Researcher: The target is a HalOD1 output domain-containing protein from Salinigranum: MADSDRHAVDGEPRQYSRDTTSPCSHAIVSAVATHLDCSPLDLEPLYLRVDPDALDALVDRQTGDTRTLSVSFGFAGCTVDADRHRIHVARDADTTLPDH

The starting binder is a nanobody, numbered sequentially along its chain: QVQLQESGGGLVQAGGSLRLSCAASGSTSGFAYMGWYRQAPGKEREFVAGILYFGNTGYADSVKGRFTISRDNAKNTVYLQMNSLKPEDTAVYYCAVARVFIGYGPDFFGRRGDYWGQGTQVTVSS

Predicted starting complex, target first:
Amino acid sequence: MADSDRHAVDGEPRQYSRDTTSPCSHAIVSAVATHLDCSPLDLEPLYLRVDPDALDALVDRQTGDTRTLSVSFGFAGCTVDADRHRIHVARDADTTLPDH
Amino acid sequence: QVQLQESGGGLVQAGGSLRLSCAASGSTSGFAYMGWYRQAPGKEREFVAGILYFGNTGYADSVKGRFTISRDNAKNTVYLQMNSLKPEDTAVYYCAVARVFIGYGPDFFGRRGDYWGQGTQVTVSS
């Protein structure tokens, strides 16, 4: 994508809806890859930041009388906030490489 | 080596206002959580206010309606606007940040930071 500079977002946040048939960890990797306009295979492994199995077990559980549980952390040069329904992603403002 | 630099403390008369700032350096990632805590002489450190990267906020009951937390993600900086100050707000105020946050929206119950500032004194005189 030679002219993706219109999509070279200045850390503009985006929200991605989750497919409820896939685990939270898979949704995070997919959302971040989409946000960065790259393949999921180009990202650092998620397990370097969080335990994916623990994340899936924690986030995808529903509790009755409380708000939906969410987890926020840094991953692949982005800040991510994830719950059962959505993934919120913003690119960190101080990442000059590789997104010149 | 995350470092936190607090500023904005001081002496103020009751009813006055102060704005605290805390800039975080030494990390290329944004912090999921930034918060303010305070400790008065002879008391335990208590939560004051917290804010998540995407803007969710939470406050201790004692400061709701008087204090406002905000953050500037581009500068990795968190602020505490303190209005209608009372003598009981006198304390050392600490900022804290964390790389990971787990919780139920604005419920910051029991939240502690991974990195802490050295504190800034706020003194509210009658």
């Amino acid at each position: 994508m030679a002219d993706s500079d219109r999509h070279a977002v200045d850390g503009e946040p985006r929200q991605y809806s989750r497919d409820t048939t896939s685990p939270c960890s898979h949704a995070i990797v997919s959302a971040v890859a989409t946000h960065l306009d790259c393949s999921p295979l180009d990202l650092e492994p998620l397990y370097l930041r969080v335990d994916p199995d623990a994340l899936d077990a924690l986030v995808d559980r529903q509790t009755g009388d409380t708000r939906t549980l969410s987890v926020s952390f840094g991953f692949a040069g982005c800040t991510v906030d994830a719950d059962r329904h959505r993934i919120h992603v913003a690119r960190d403002a101080d990442t000059t490489l590789p997104d010149h | 080596q995350v470092q936190l630099q607090e500023s904005g403390g001081g002496l103020v008369q009751a009813g006055g206002s102060l704005r605290l700032s805390c800039a975080a350096s030494g990390s290329t990632s944004g912090f999921a959580y930034m918060g303010w805590y305070r400790q008065a002489p002879g008391k335990e450190r208590e939560f004051v206010a917290g804010i998540l990267y995407f803007g969710n906020t939470g406050y201790a009951d004692s400061v709701k309606g008087r204090f406002t937390i905000s953050r500037d993600n581009a500068k990795n900086t968190v602020y505490l606007q303190m209005n209608s100050l009372k003598p009981e707000d006198t304390a050392v105020y600490y900022c804290a940040v964390a790389r990971v946050f787990i919780g139920y929206g604005p419920d910051f119950f029991g939240r502690r930071g991974d990195y802490w500032g050295q504190g800034t004194q706020v003194t509210v005189s009658s």

Modeller: None of these binders has been made or tested; all structures and outcomes are predictions.

Researcher: The first mutant combines binder swaps A32→Y and Y104→F. In CDR1, A32 rests against target S72; in CDR3, Y104 lies along target R67, T68 and L69. Would it lose grip?

Modeller: Yes, its predicted grip loosens greatly, and no reliable bound structure emerges. Tyrosine may crowd the space alanine fills, but either swap could be responsible.

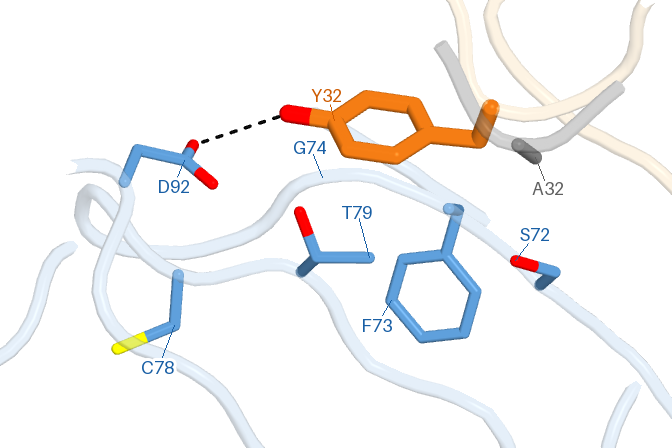
A32→Y near target S72, F73 and T79, with the old side chain gray, the new one orange and target residues blue. Here and below, any dashes link polar atoms that lie close in one sampled model; the text counts only contacts that most of the models share.

Researcher: F54 in CDR2 covers target P13, T79, V80, D81, H88, V89 and A90, while G105 in CDR3 grazes target T68. Would F54→R with G105→N bind any differently?

Modeller: Yes, far more weakly in the prediction, with no dependable pose. Putting a charged chain where an aromatic ring spans two target strands is a plausible cause, though the swaps are not separated.

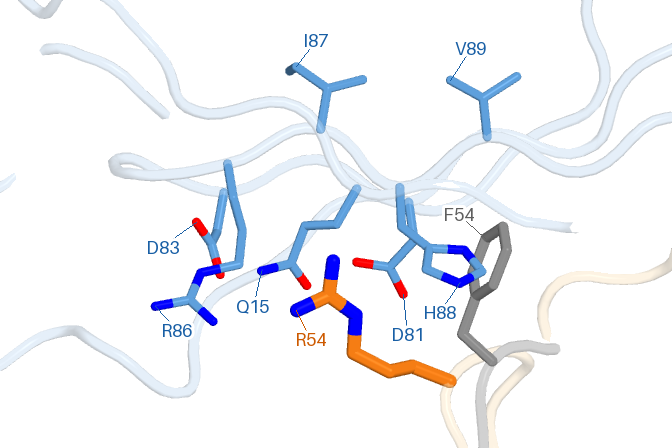
F54→R near target D81, R86 and H88.

Researcher: What is the net effect of G30→A with G105→S? G30 in CDR1 brushes target T79 and D92, and G105 brushes target T68.

Modeller: No net effect is predicted. A30 keeps the faint contacts and S105 has no lasting one, so both positions seem to tolerate a small side chain. The starting design remains the incumbent.

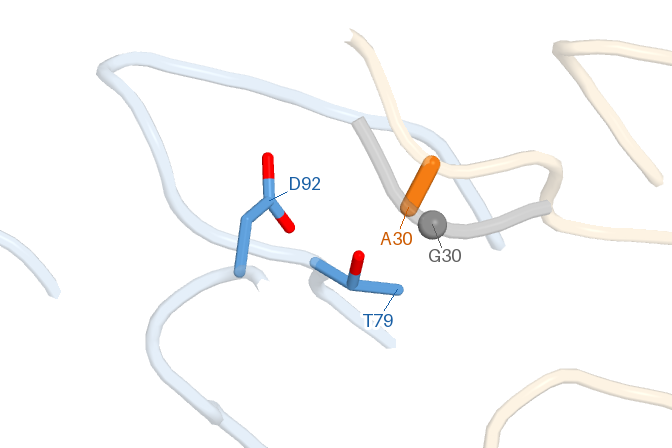
G30→A beside target T79 and D92.

Researcher: G103 in CDR3 forms a backbone hydrogen bond with target S70. Does G103→R leave affinity intact?

Modeller: Predicted affinity actually increases, making this mutant the incumbent. R103 keeps that bond, leans on S70 and forms a salt bridge with target D81, despite the like charge of target R86 nearby. Binder V100 also gains contact with target F73, and binder G105 a backbone bond with target T68. A positive side chain probably helps by complementing the acidic D81 without disturbing the backbone pairing.

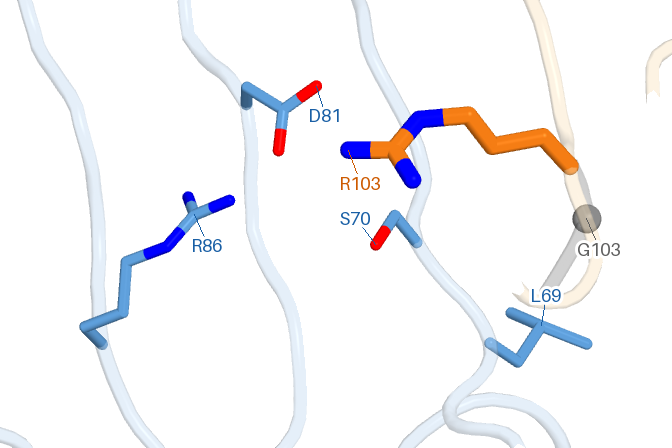
G103→R with target S70, D81 and R86.

Researcher: Could G30→W with R99→K cost some grip? G30 now grazes only target D92, and R99 in CDR3 skims target S72, F73 and G74.

Modeller: Yes, the modelled grip loosens. W30 presses against target G74 and K99 keeps the light contacts, but binder Y53 loses its packing against target A90. The bulky indole may displace neighbouring loops, although its effect is not isolated.

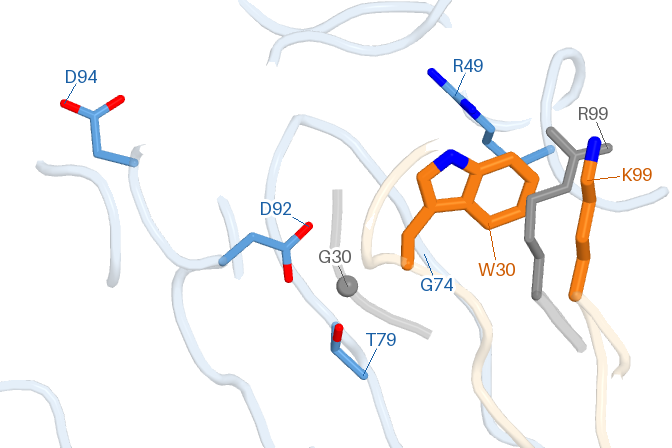
G30→W and R99→K near target G74, T79 and D92.

Researcher: Estimate whether S29→G with A32→Y improves, impairs or maintains binding. In CDR1, S29 lightly touches target D92 and A32 sits on target S72.

Modeller: It likely impairs binding severely, and the prediction gives no trustworthy complex. Both mutants containing Y32 fare this way, which suggests too little room for a ring there, though each carries a second swap.

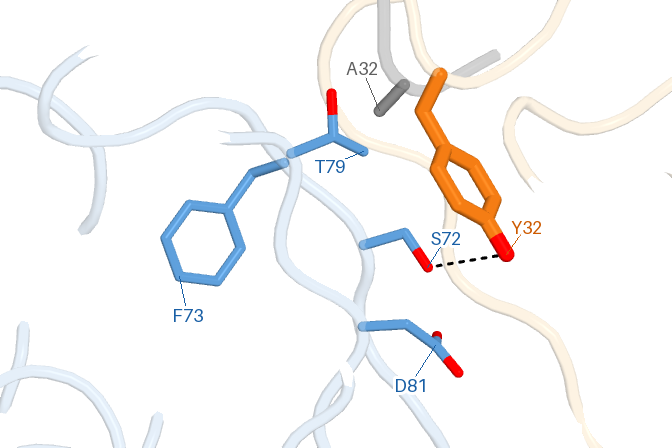
A32→Y near target S72, F73, T79 and D81.

Researcher: G113 in CDR3 has no stable target contact. If the G113→F mutant were made, would it lose grip?

Modeller: No, its predicted grip stays about the same. F113 finds no partner either, and binder Y53 loses contact with target A90. The ring presumably sits too far away to help, and the swap is not kept.

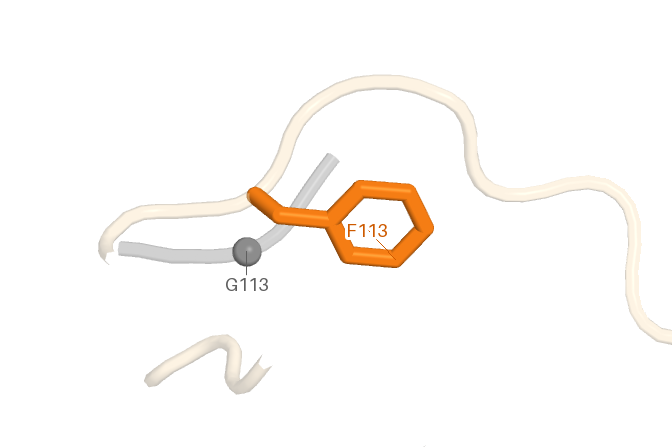
G113→F, with no target residue close enough to draw.

Researcher: T28 in CDR1 skims target D94, T95 and L97, and V100 in CDR3 rests on target F73. Would T28→N with V100→P bind differently from the incumbent?

Modeller: Yes, it is expected to bind much more weakly, with no reliable placement on the target. Proline restricts the backbone and might distort the stretch that pairs with the target strand, but T28→N could contribute.

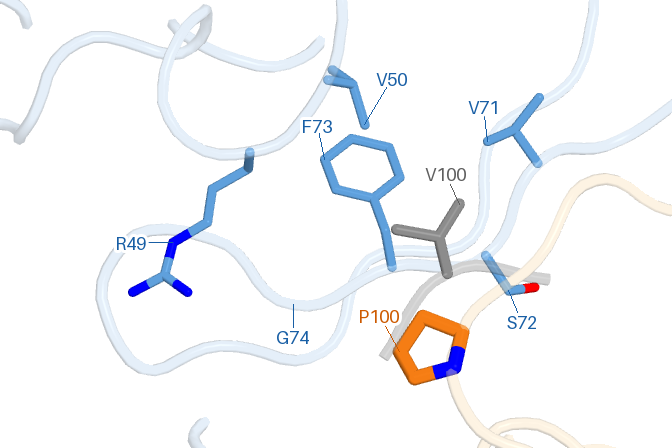
V100→P near target V50, S72 and F73.

Researcher: What is the net effect of R99→K with R103→K? R99 grazes target S72, F73 and G74; R103 holds target S70 and bridges to target D81.

Modeller: Essentially none is predicted, so the incumbent stays. K99 remains in light contact, and K103 keeps only the backbone bond to S70. That particular salt bridge therefore seems dispensable, perhaps because a positive charge in the vicinity is enough.

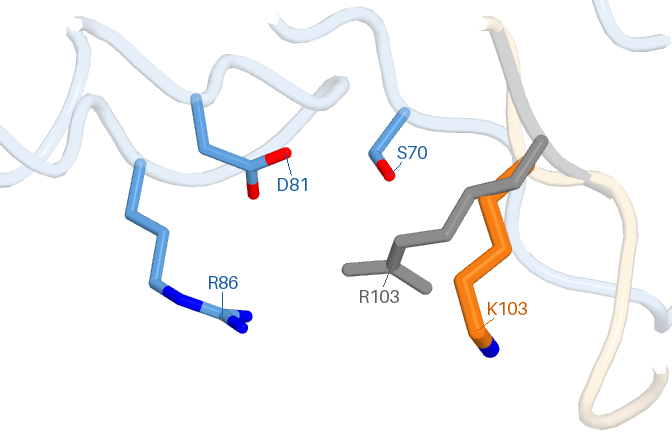
R103→K with target S70, D81 and R86.

Researcher: Does G30→S with R99→L leave affinity intact? Both old residues make only glancing contact, G30 with target D92 and R99 with target S72 to G74.

Modeller: Computed affinity actually rises, and both swaps enter the incumbent. S30 hydrogen-bonds to target T79 and binder S29 to target R49, while L99 still touches lightly and binder Y53 leaves target A90. A small hydroxyl may anchor CDR1, and removing arginine may ease the approach to the positive R49; the credit cannot be divided.

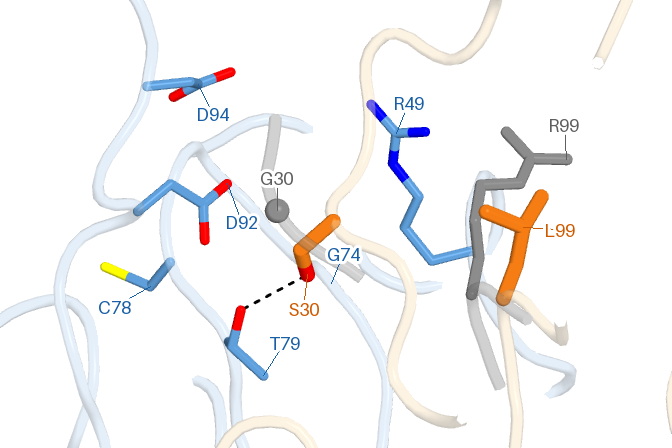
G30→S and R99→L near target R49, G74 and T79.

Researcher: F54 lies across target T79 to D81 and H88 to A90. Could F54→Y alone cost some grip?

Modeller: Yes, the predicted grip loosens sharply. Y54 hydrogen-bonds to the backbone of target T79 and H88 and touches target P13, but no longer packs against target V80 and V89. The hydroxyl probably keeps the ring from seating snugly, and burying it means giving up bonds to water.

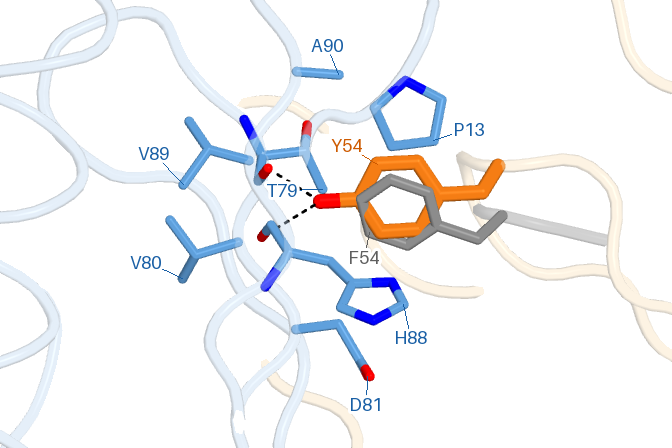
F54→Y among target T79, V80, H88 and V89.

Researcher: Neither P106 nor F109, both in CDR3, keeps contact with the target. What is your estimate for P106→D with F109→S?

Modeller: The pair is predicted to improve binding and joins the incumbent. Neither new residue makes steady contact, but binder R103 packs against target S70 and trades a hydrogen bond there for one to target S72. Direct contacts do not explain the gain; the loop may settle differently.

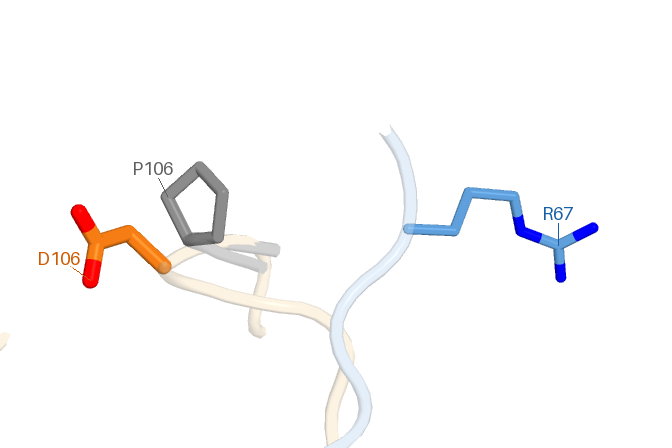
P106→D near target R67.

Researcher: I102 in CDR3 nestles against target L69 and V71. Would an I102→S mutant lose grip?

Modeller: Yes, a great deal in the prediction, leaving no credible bound pose. Small, polar serine probably cannot replace isoleucine's hydrophobic packing against those side chains.

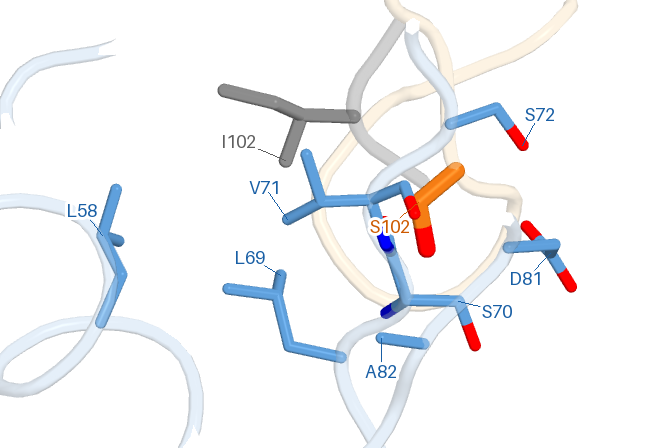
I102→S laid onto the earlier design's pose, near target L58, L69 and V71.

Researcher: L52 in CDR2 brushes target S72 and D81, and V100 packs against target V50 and F73. Would L52→N with V100→W bind any differently?

Modeller: Yes, more weakly, as modelled. Both positions keep their partners. Binder S30 gains contact with target D92 and binder Y53 with target A90, but R103 loses its hydrogen bond to target S72. Tryptophan may nudge CDR3 out of place, though the contacts do not single out either swap.

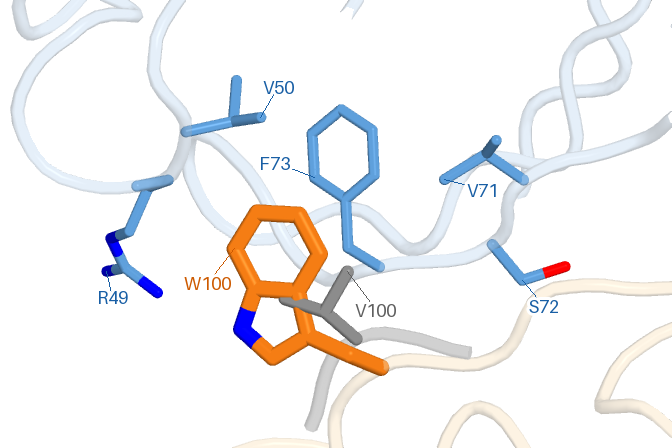
V100→W near target V50 and F73.

Researcher: S30 hydrogen-bonds to target T79, and F101 in CDR3 pairs its backbone with target S72. What is the net effect of S30→H with F101→V?

Modeller: A large net loss in predicted binding. V101 keeps the backbone bond, and H30 contacts target F73, G74 and T79, hydrogen-bonding to the latter two. However, binder S29 loses its bond to target R49, and binder Y53 its bond to the backbone of target A93. Histidine may win its contacts at its neighbours' expense.

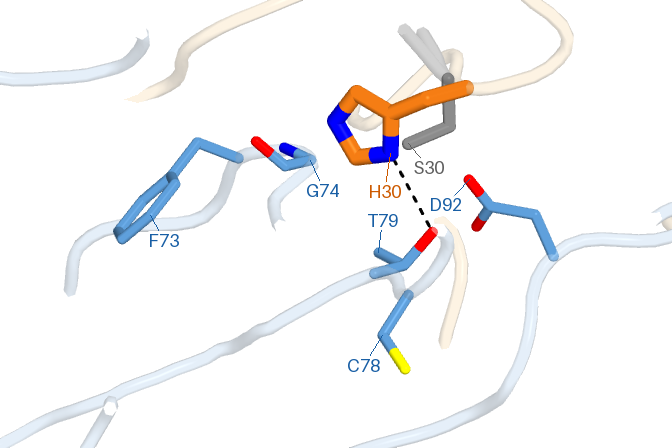
S30→H near target F73, G74 and T79.

Researcher: Y104 lies against target R67 and L69. Does Y104→Q leave affinity intact?

Modeller: Yes, predicted affinity is essentially intact, and the incumbent stays. Q104 keeps both contacts, although binder I102 loses touch with target L69. An aromatic ring seems unnecessary here.

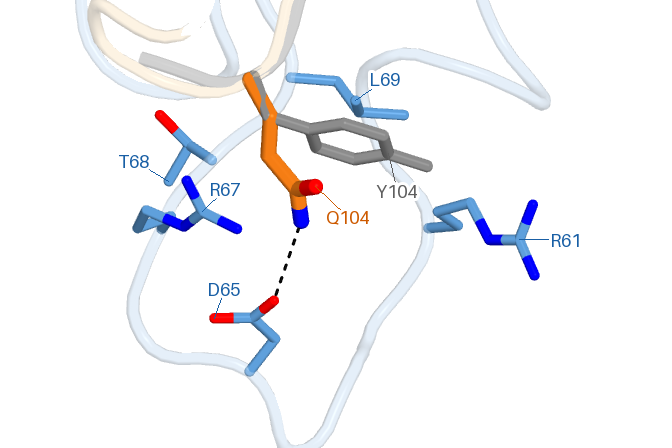
Y104→Q beside target R67 and L69.

Researcher: A32 sits on target S72, and R103 engages target S70, S72 and D81. Could A32→I with R103→E cost some grip?

Modeller: Yes, the computed grip loosens greatly. I32 reaches target S72 and F73, while E103 retains only its backbone bond to S70. Binder F54 and V100 lose target V80 and V50 respectively, although binder S30 and N76 gain hydrogen bonds to target D92 and D94. Repulsion from D81 and crowding at binder position 32 are both plausible causes.

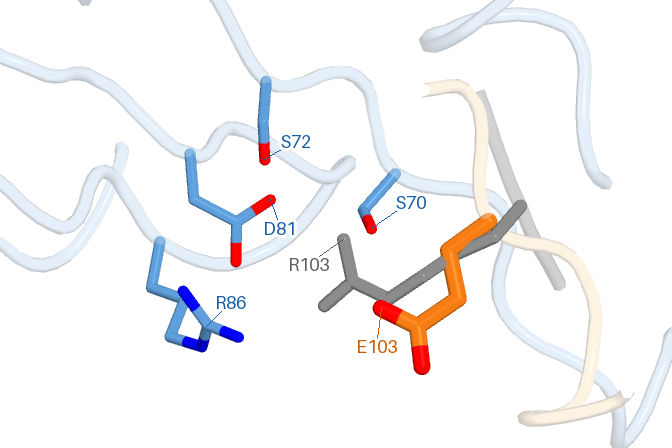
R103→E with target S70, S72, D81 and R86.

Researcher: S29 hydrogen-bonds to target R49, and F101 pairs with the backbone of target S72. Estimate the effect of S29→Y with F101→V.

Modeller: The prediction is that binding is maintained, so neither swap is kept. Y29 hydrogen-bonds to target E44 and packs against it and target R49 and G74, perhaps offsetting the lost serine bond. V101 keeps the backbone pairing. Its tolerance here points to histidine as the likelier cause of the loss with S30→H and F101→V.

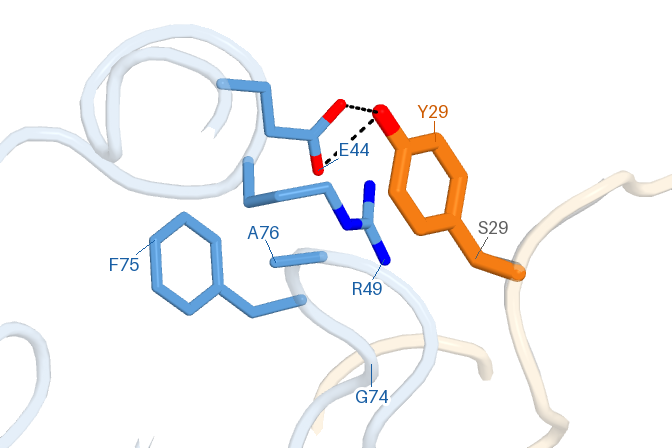
S29→Y near target E44, R49 and G74.

Researcher: Which design comes out best overall?

Modeller: The incumbent carrying G30→S, R99→L, G103→R, P106→D and F109→S, predicted to bind far better than the start: QVQLQESGGGLVQAGGSLRLSCAASGSTSSFAYMGWYRQAPGKEREFVAGILYFGNTGYADSVKGRFTISRDNAKNTVYLQMNSLKPEDTAVYYCAVALVFIRYGDDFSGRRGDYWGQGTQVTVSS

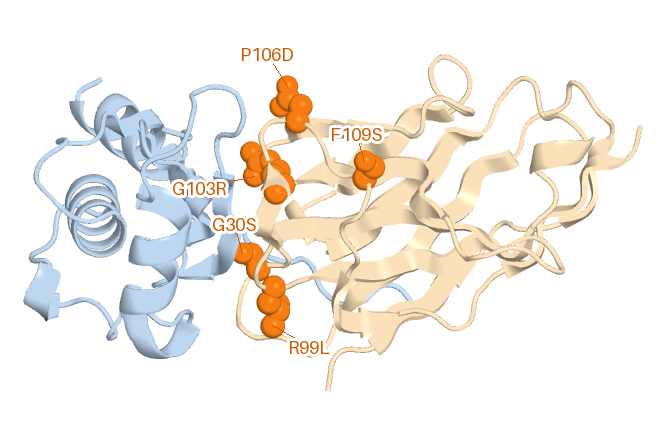
The whole final complex, with the target pale blue, the binder pale orange and side chains that differ from the start as orange spheres.

Researcher: What does this target want from a binder?

Modeller: The predictions favor a CDR3 that pairs with the target's strand, binder positions 101, 103 and 105 bonding through the backbone to target S72, S70 and T68. Around that pairing they favor hydrophobic packing: F54 across the target's T79 to D81 and H88 to A90 strands, I102 on target L69 and V71, and V100 on target V50 and F73.

They also favor a positive side chain at binder position 103 near target D81, alanine at 32, and a small residue at 30, where serine can bond to target T79. L99, D106 and S109 belong to favorable pairs, with their individual roles unresolved. Binder positions 29, 101 and 104 appear more tolerant.

The clearest things to avoid are tyrosine at 54 and serine at 102. Paired swaps also argue against bulk at 30 or 32, arginine at 54, proline or tryptophan at 100, and negative charge at 103. Extra contacts tend not to help predicted binding when they come at the cost of the existing fit.